Biochemist: The target is bacterial ribosome-binding factor A: MPSRRLFRVSESIRSVLARLVTRERTLEGKLITITGVEVSPDLRHAQVYVTHLDGSSPDADIIHTLNMLKEEWQGELNKTLHIKYTPRLHFHVDEAQRRGDRILQIMTEIEPPPSP

The starting binder is a nanobody, numbered sequentially along its chain: QVQLQESGGGLEQPGGSLRLSCATSGVIYGIHYMGWYRQAPGKQRELVATFVNGRRKYYADFVEGRFTISRDNAKNTVYLQMNGLRPEDTAVYYCHALARLPGSVFAHLYWGQGTQVTVSS

Predicted complex (target, then binder):
Amino acid sequence: MPSRRLFRVSESIRSVLARLVTRERTLEGKLITITGVEVSPDLRHAQVYVTHLDGSSPDADIIHTLNMLKEEWQGELNKTLHIKYTPRLHFHVDEAQRRGDRILQIMTEIEPPPSP
Amino acid sequence: QVQLQESGGGLEQPGGSLRLSCATSGVIYGIHYMGWYRQAPGKQRELVATFVNGRRKYYADFVEGRFTISRDNAKNTVYLQMNGLRPEDTAVYYCHALARLPGSVFAHLYWGQGTQVTVSS
Repeated sequence: MPSRRLFRVSESIRSVLARLVTRERTLEGKLITITGVEVSPDLRHAQVYVTHLDGSSPDADIIHTLNMLKEEWQGELNKTLHIKYTPRLHFHVDEAQRRGDRILQIMTEIEPPPSP
Repeated sequence: QVQLQESGGGLEQPGGSLRLSCATSGVIYGIHYMGWYRQAPGKQRELVATFVNGRRKYYADFVEGRFTISRDNAKNTVYLQMNGLRPEDTAVYYCHALARLPGSVFAHLYWGQGTQVTVSS
């Protein structure tokens, strides 16, 4: 569990990045959402987890596009957060969410969600 | 704990209409996706329509303007209005949500049990 301060910084980063995703033309149609942000205790690094619903785009292409935007988005964070260090962004596809490994999905375990 | 419950499926004629509902129980903090998938026998589950990042609506190409997604925040319910039904729309329709719970920095995926839609040919 992150500390209250780390939770607030993580949520601030997620909120800013969510807004930037919505406005970014090169991500249009990818249906990207930021599923989580983990900020290091020293506030120097932010691990940003994303998922998308565009079945035609490989994960590597999504991450490449995010990395091309990183410098601009680092600048927006720096302008918005008003903290001593703006955490450096590191983008990842949220593999745990995709595999259904987070707790609720584990309960179904065998194959796709159980047939109704 | 979050649960999704679909209703409104049934048997229809081609050209007919159905309205699917998905009620959410539990406390949700942030909604990333909220919408509908379908799965026909022998096919992969496919996205039909969803809200993205709270407000933006997405429809799969095969919807062709026939379906409308909407929501009632007071009831925590999302709807799929299905018009102009075709035999190829026959499938089990699943509500899905990608959402955060209070106090969590990570979103989790939730599925409903599914509701059968059958369009006779």

Structural biologist: The structures and binding outcomes we discuss are all computed, and none is measured.

Biochemist: Take L to N at position 98, R to Q at 100 and F to W at 106, all in CDR3. Where does that design stand against its parent, the starting nanobody?

Structural biologist: Far behind in predicted binding. In the parent, L98 grazes the target, R100 forms a salt bridge with target E11, and F106 lies against target G36, E38, Y49 and R102. Glutamine gives up the charge and tryptophan needs more room, but with no reliable bound structure, I cannot single out a cause.

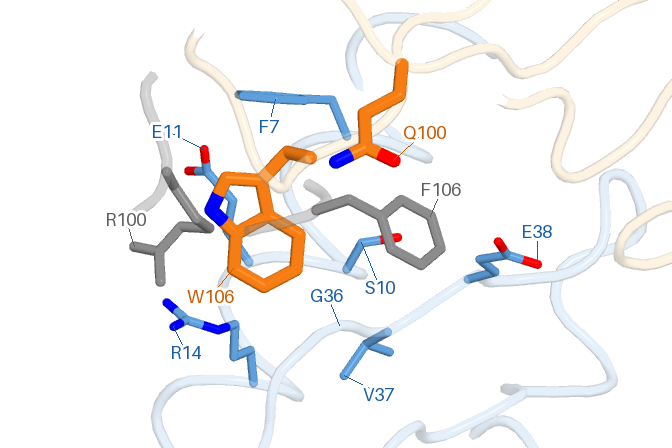
F to W at 106 and R to Q at 100 near target E11, R14 and E38, with old side chains gray, new ones orange and target residues blue. Only one of the repeated predictions is pictured each time, with dashes for its possible hydrogen bonds; the discussion ignores those that don't recur across predictions.

Biochemist: Would H to D at position 32 with Y to F at 33, in CDR1, compromise the hold?

Structural biologist: Yes, the predicted hold weakens. H32 hydrogen-bonds to target T33 and the backbone of I34, whereas aspartate only brushes them. Phenylalanine still packs against target T33 and L53 but lacks tyrosine's hydrogen bond to the L31 backbone. The binder shifts, and its L47 leaves target L53.

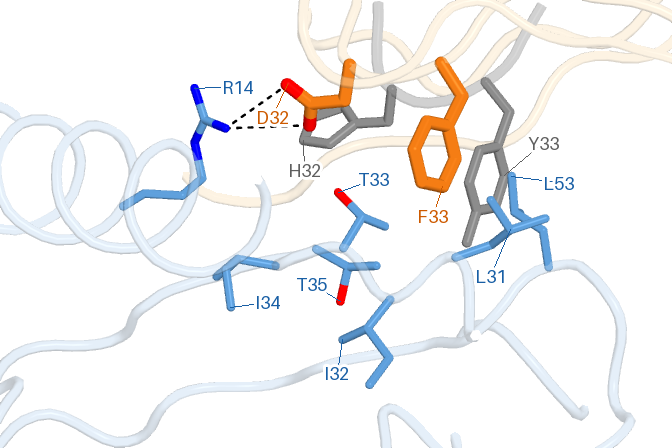
Y to F at 33 and H to D at 32, with target L31, T33, I34 and L53.

Biochemist: What is expected from Y to F at position 29, N to Q at 53 and Y to F at 110?

Structural biologist: Likely much poorer binding, with no dependable pose. Neither tyrosine has a steady target contact, but N53 in CDR2 hydrogen-bonds to target T33 and the I32 backbone. Glutamine's extra carbon may misplace that amide, though the edit is not isolated.

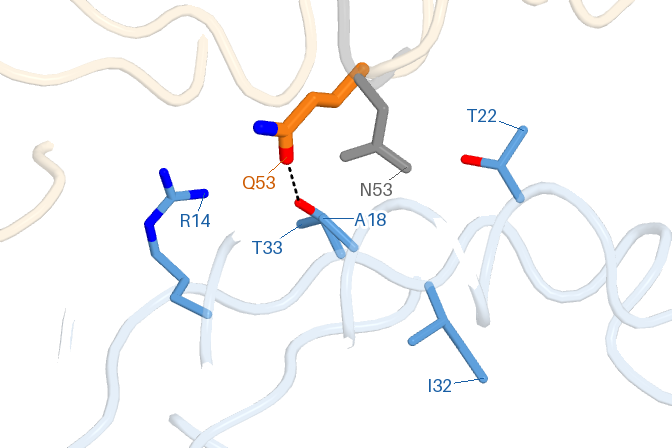
N to Q at 53, with target T22, I32 and T33.

Biochemist: Should S to K at position 104 with F to D at 106 increase affinity?

Structural biologist: No, a large decrease is expected, and the model cannot place the binder with confidence. S104 only skims target F7. Aspartate at 106 removes a well-packed ring and would bring negative charge near target E38, which seems the likelier problem.

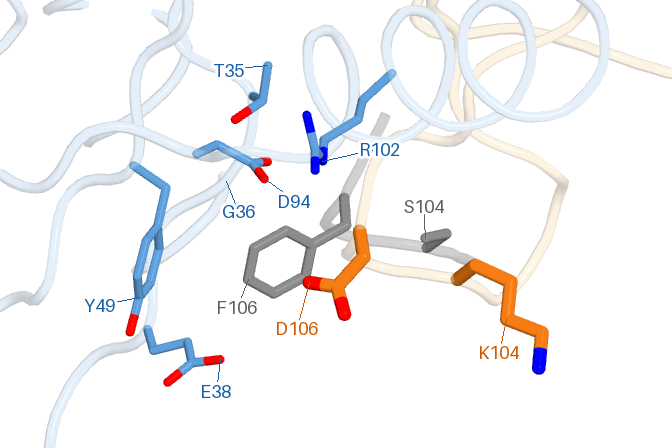
F to D at 106 and S to K at 104, with target E38, Y49 and R102.

Biochemist: How does Y to W at position 33, with R to Y at 100 and F to W at 106, compare with the parent?

Structural biologist: It falls behind in the prediction. Y33 normally nestles among target L31, T33, T51 and L53. Larger rings at 33 and 106 may not fit, and tyrosine at 100 cannot keep the salt bridge, but the pose is too uncertain to tell.

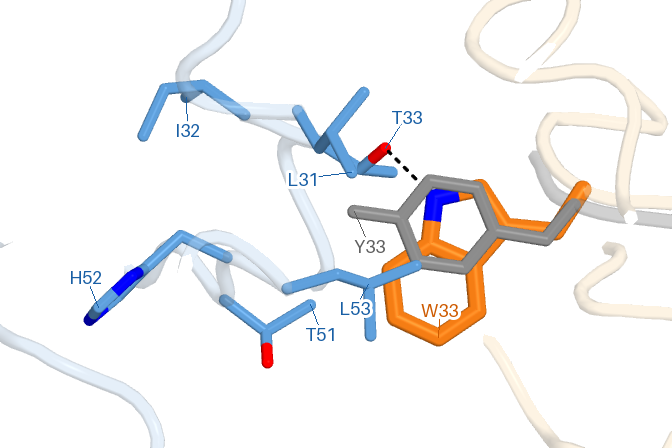
Y to W at 33, with target L31, T33, T51 and L53.

Biochemist: Would L to N at position 98, R to Q at 100 and L to M at 109 loosen the grip?

Structural biologist: Yes, severely, by prediction, and again no clear pose emerges. L109 only grazes target Q97. The edits at 98 and 100 now accompany a large loss even with F106 intact. Perhaps the salt bridge matters here, or L98 supports the loop.

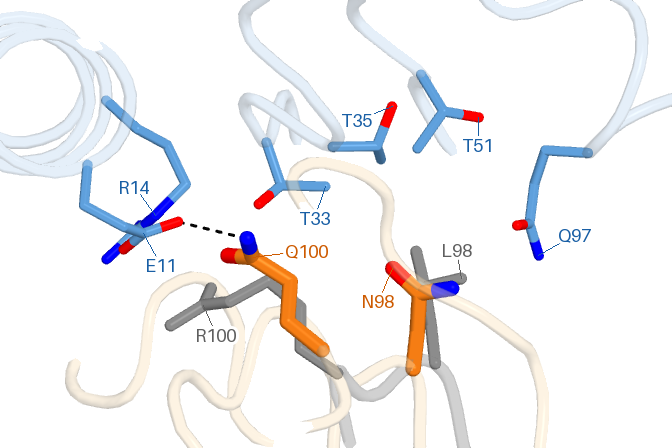
R to Q at 100 and L to N at 98, with target E11, R14, T35 and Q97.

Biochemist: Give me the outlook for Y to H at position 29, H to N at 32 and F to A at 106.

Structural biologist: Binding is likely to be greatly impaired. Alanine removes the ring that covers target G36 and Y49, while asparagine could in principle replace H32's hydrogen bonds. Without a trustworthy pose, the edits cannot be judged separately.

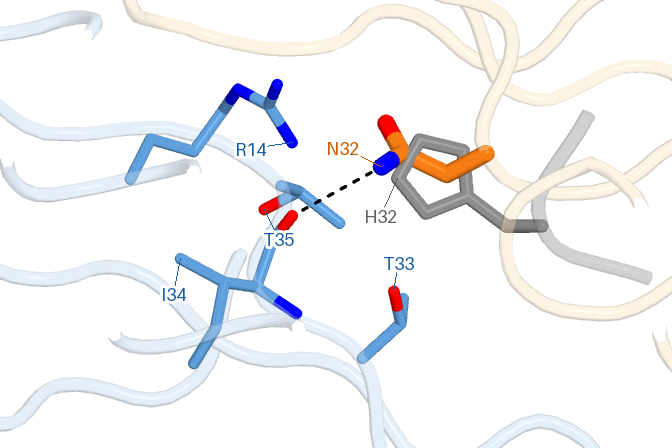
H to N at 32, with target R14, T33 and I34.

Biochemist: Is affinity expected to rise with R to Q at position 56 and L to T at 109?

Structural biologist: Yes, an increase is expected, and this design becomes the parent. Position 56 in CDR2 gives up a salt bridge with target E28 and just brushes L31. Threonine's hydroxyl turns a glancing contact with target Q97 into a hydrogen bond, and binder N53 gains packing on target T33. The bridge seems dispensable, though neither edit can claim the gain alone.

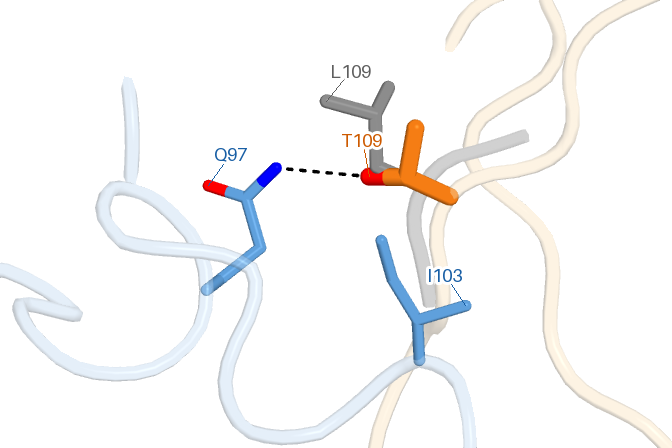
L to T at 109, with target Q97 and I103.

Biochemist: Where does H to N at position 32, by itself, stand?

Structural biologist: Ahead in predicted binding, so it is carried forward. Like histidine, asparagine packs against target T33 and hydrogen-bonds to it and the I34 backbone. The pose shifts, so the smaller amide may allow better seating, but the contacts themselves do not explain the gain. An edit from a poorly rated combination can evidently help on its own.

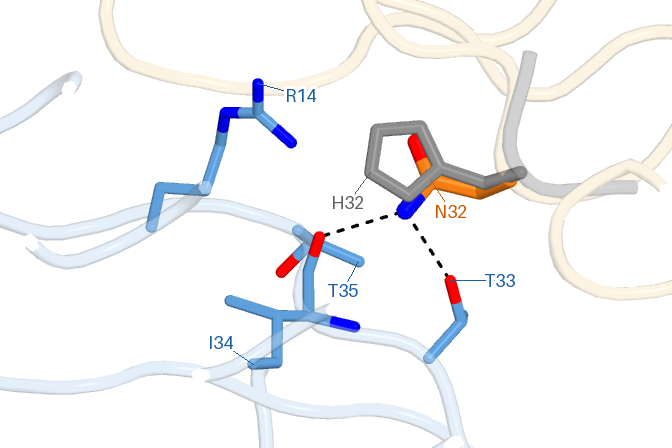
H to N at 32, with target T33, I34 and T35.

Biochemist: Would N to Q at position 32 with S to F at 104 compromise the hold?

Structural biologist: Yes, a weaker hold is predicted. Glutamine keeps asparagine's contacts, and phenylalanine, like serine, only skims target F7 and E11. The binder shifts, and its T109 even gains a hydrogen bond to target D101. These contacts leave the decline unexplained.

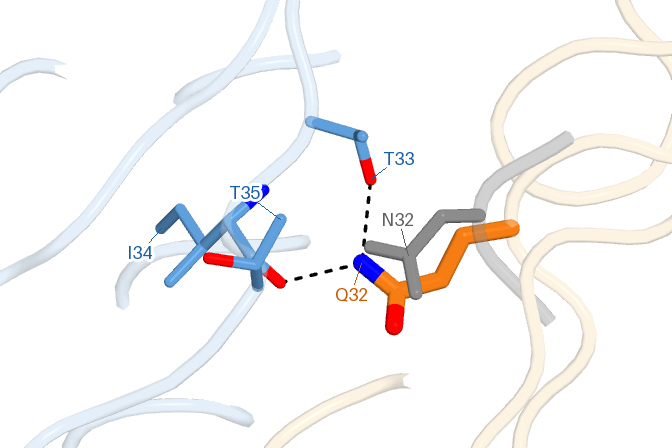
N to Q at 32, with target T33, I34 and T35.

Biochemist: What is the forecast for Y to F at position 33 with T to H at 109?

Structural biologist: Likely poorer binding than the parent. Phenylalanine keeps the packing on target T33, T51 and L53 but again loses the bond to the L31 backbone. Position 109 trades its current packing on target I103 for a hydrogen bond to D101, and the binder shifts, bringing its Y58 against target L53. Both designs with F33 decline, hinting that the hydroxyl matters.

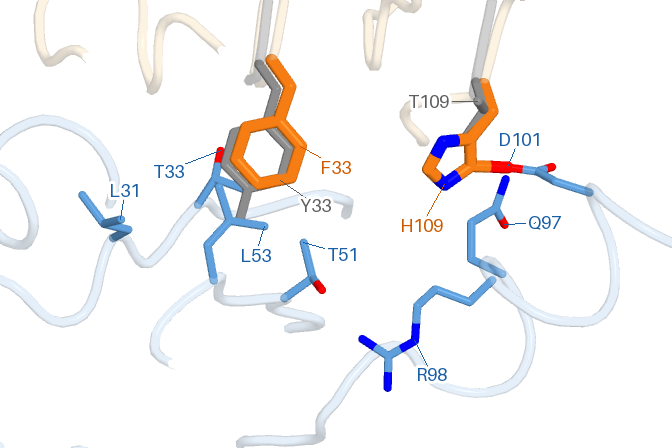
Y to F at 33 and T to H at 109, with target L31, T33 and D101.

Biochemist: Should Y to F at position 29, R to H at 100 and Y to F at 110 increase affinity?

Structural biologist: Yes, a gain is expected, making this the new parent. Where the tyrosines had no steady contact, F29 packs against target E11 and F110 against L104. Histidine loses the E11 salt bridge but keeps packing on target R14 and adds a hydrogen bond to the T35 backbone. Being mostly neutral, it may also ease the repulsion arginine faced from R14. Binder N53 now reaches target T22. No one edit can take the credit, but the earlier loss with these two phenylalanines now points more toward Q53.

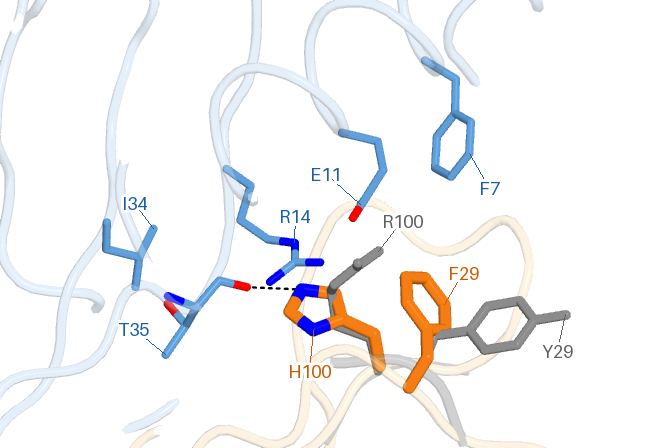
R to H at 100 and Y to F at 29, with target E11, R14 and T35.

Biochemist: How does V to D at position 52, in CDR2, compare?

Structural biologist: It trails the parent in the prediction. Both side chains lie against target L31, but a carboxylate is probably a poor partner for that greasy residue. Although H100 gains a hydrogen bond to target R14, binder F29, Y33 and N53 lose their packing on target E11, T51 and T22, respectively.

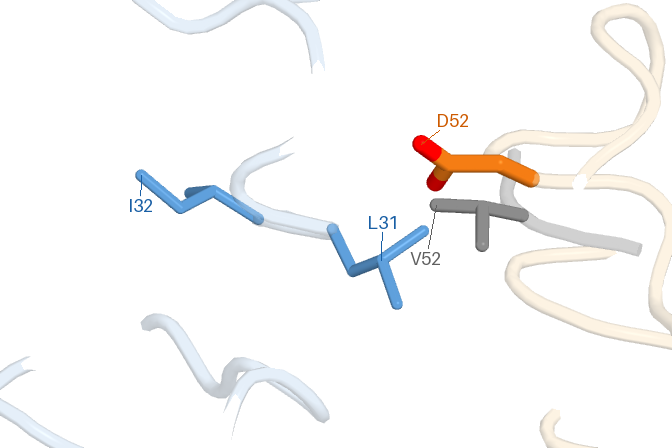
V to D at 52, with target L31 and I32.

Biochemist: Would Y to N at position 33 weaken the hold?

Structural biologist: Yes, greatly, in the model. Asparagine hydrogen-bonds to target T33 but loses the ring's packing and the bond to the L31 backbone. Binder N32 and N53 also lose their hydrogen bonds to target T33, and a new one from T109 to target Q97 does not compensate. Tyrosine appears to organize this whole patch.

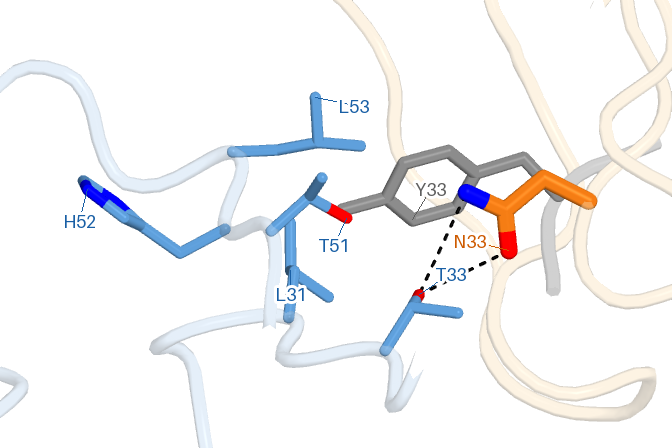
Y to N at 33, with target L31, T33, T51 and L53.

Biochemist: What do you expect from H to R at position 100, F to H at 106 and T to H at 109?

Structural biologist: Likely impaired binding. Arginine regains the salt bridge to target E11, but sits beside positive R14 and loses the T35 backbone bond. H106 hydrogen-bonds to target E38 but leaves R102. H109 bonds to target Q97 and D101, replacing the backbone pairing that T109 makes in this parent with target R102 and L104. The pose shifts, and binder A107 also loses its bond to R102. The new polar contacts may be worth less than those backbone bonds.

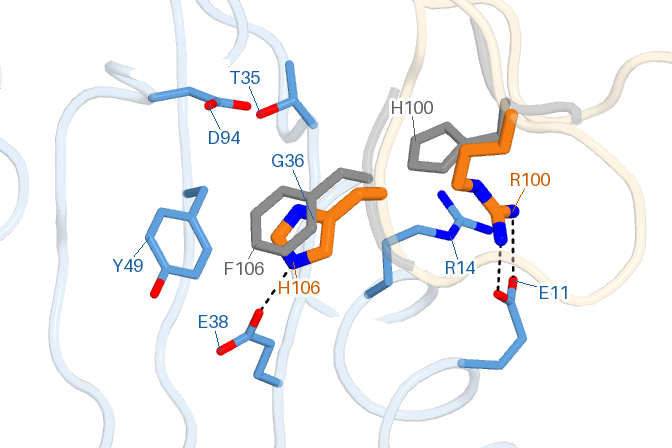
F to H at 106 and H to R at 100, with target E11, R14, E38 and Y49.

Biochemist: Is higher affinity expected from N to E at position 32, Y to Q at 33 and R to S at 55?

Structural biologist: No, a steep drop is expected. Glutamate forms a salt bridge with target R14 but loses the hydrogen bonds to T33 and I34. Glutamine bonds to target T33 without replacing tyrosine's packing, and serine gives up arginine's contact with target T22. Binder H100 loses its backbone partner too. Given the result with N33, the missing ring is probably a major cause.

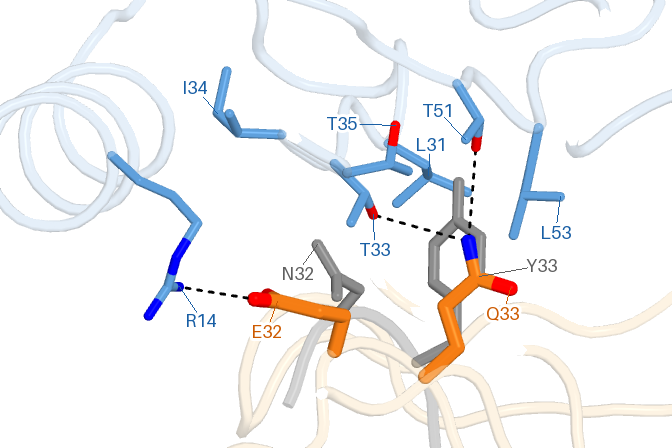
Y to Q at 33 and N to E at 32, with target R14, L31, T33 and I34.

Biochemist: Where does F to L at position 29, with N to H at 32 and G to R at 103, stand?

Structural biologist: Far behind in predicted binding. Leucine loses the contact with target E11, histidine now misses the I34 backbone, and arginine, like glycine, only grazes target F7. Binder N53 loses its packing, and H100 swaps its bond to target T35 for one to R14. Reversing the favorable edit at 32 probably contributes, and losing glycine may strain CDR3.

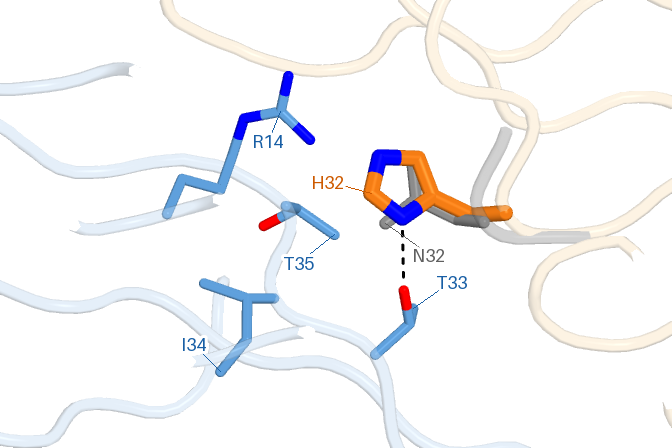
N to H at 32, with target R14, T33 and I34.

Biochemist: Which design is best overall?

Structural biologist: The one that accumulates F29, N32, Q56, H100, T109 and F110. It is predicted to bind far better than the start, with a confidently modelled interface: QVQLQESGGGLEQPGGSLRLSCATSGVIFGINYMGWYRQAPGKQRELVATFVNGRQKYYADFVEGRFTISRDNAKNTVYLQMNGLRPEDTAVYYCHALAHLPGSVFAHTFWGQGTQVTVSS

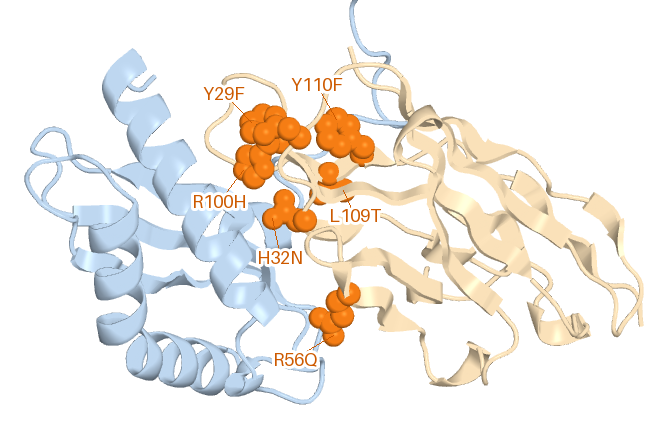
The final complex, with the target pale blue, the binder pale orange and the changed side chains as orange spheres.

Biochemist: What does this target want from a binder?

Structural biologist: The predictions favor close packing and hydrogen bonds along the target strand around T33 to T35. That means compact amides at binder positions 32 and 53, tyrosine at 33 to supply both ring and hydroxyl, and a nonpolar residue at 52 against target L31. The single edits at 32, 33 and 52 give the clearest evidence.

In CDR3, they favor histidine at 100 beside target R14 and phenylalanine at 106 over target G36 and Y49. They also favor backbone pairing, from binder A107 to target T35 and from binder T109 to target R102 and L104. Phenylalanines at 29 and 110 add packing. These preferences are less certain, since the edits come in groups.

The predictions argue against removing the rings at 33 or 106, putting negative charge against target L31 and, more tentatively, enlarging those rings or lengthening the amides. Salt bridges are no reliable guide here: the best design gives up both that the starting nanobody makes.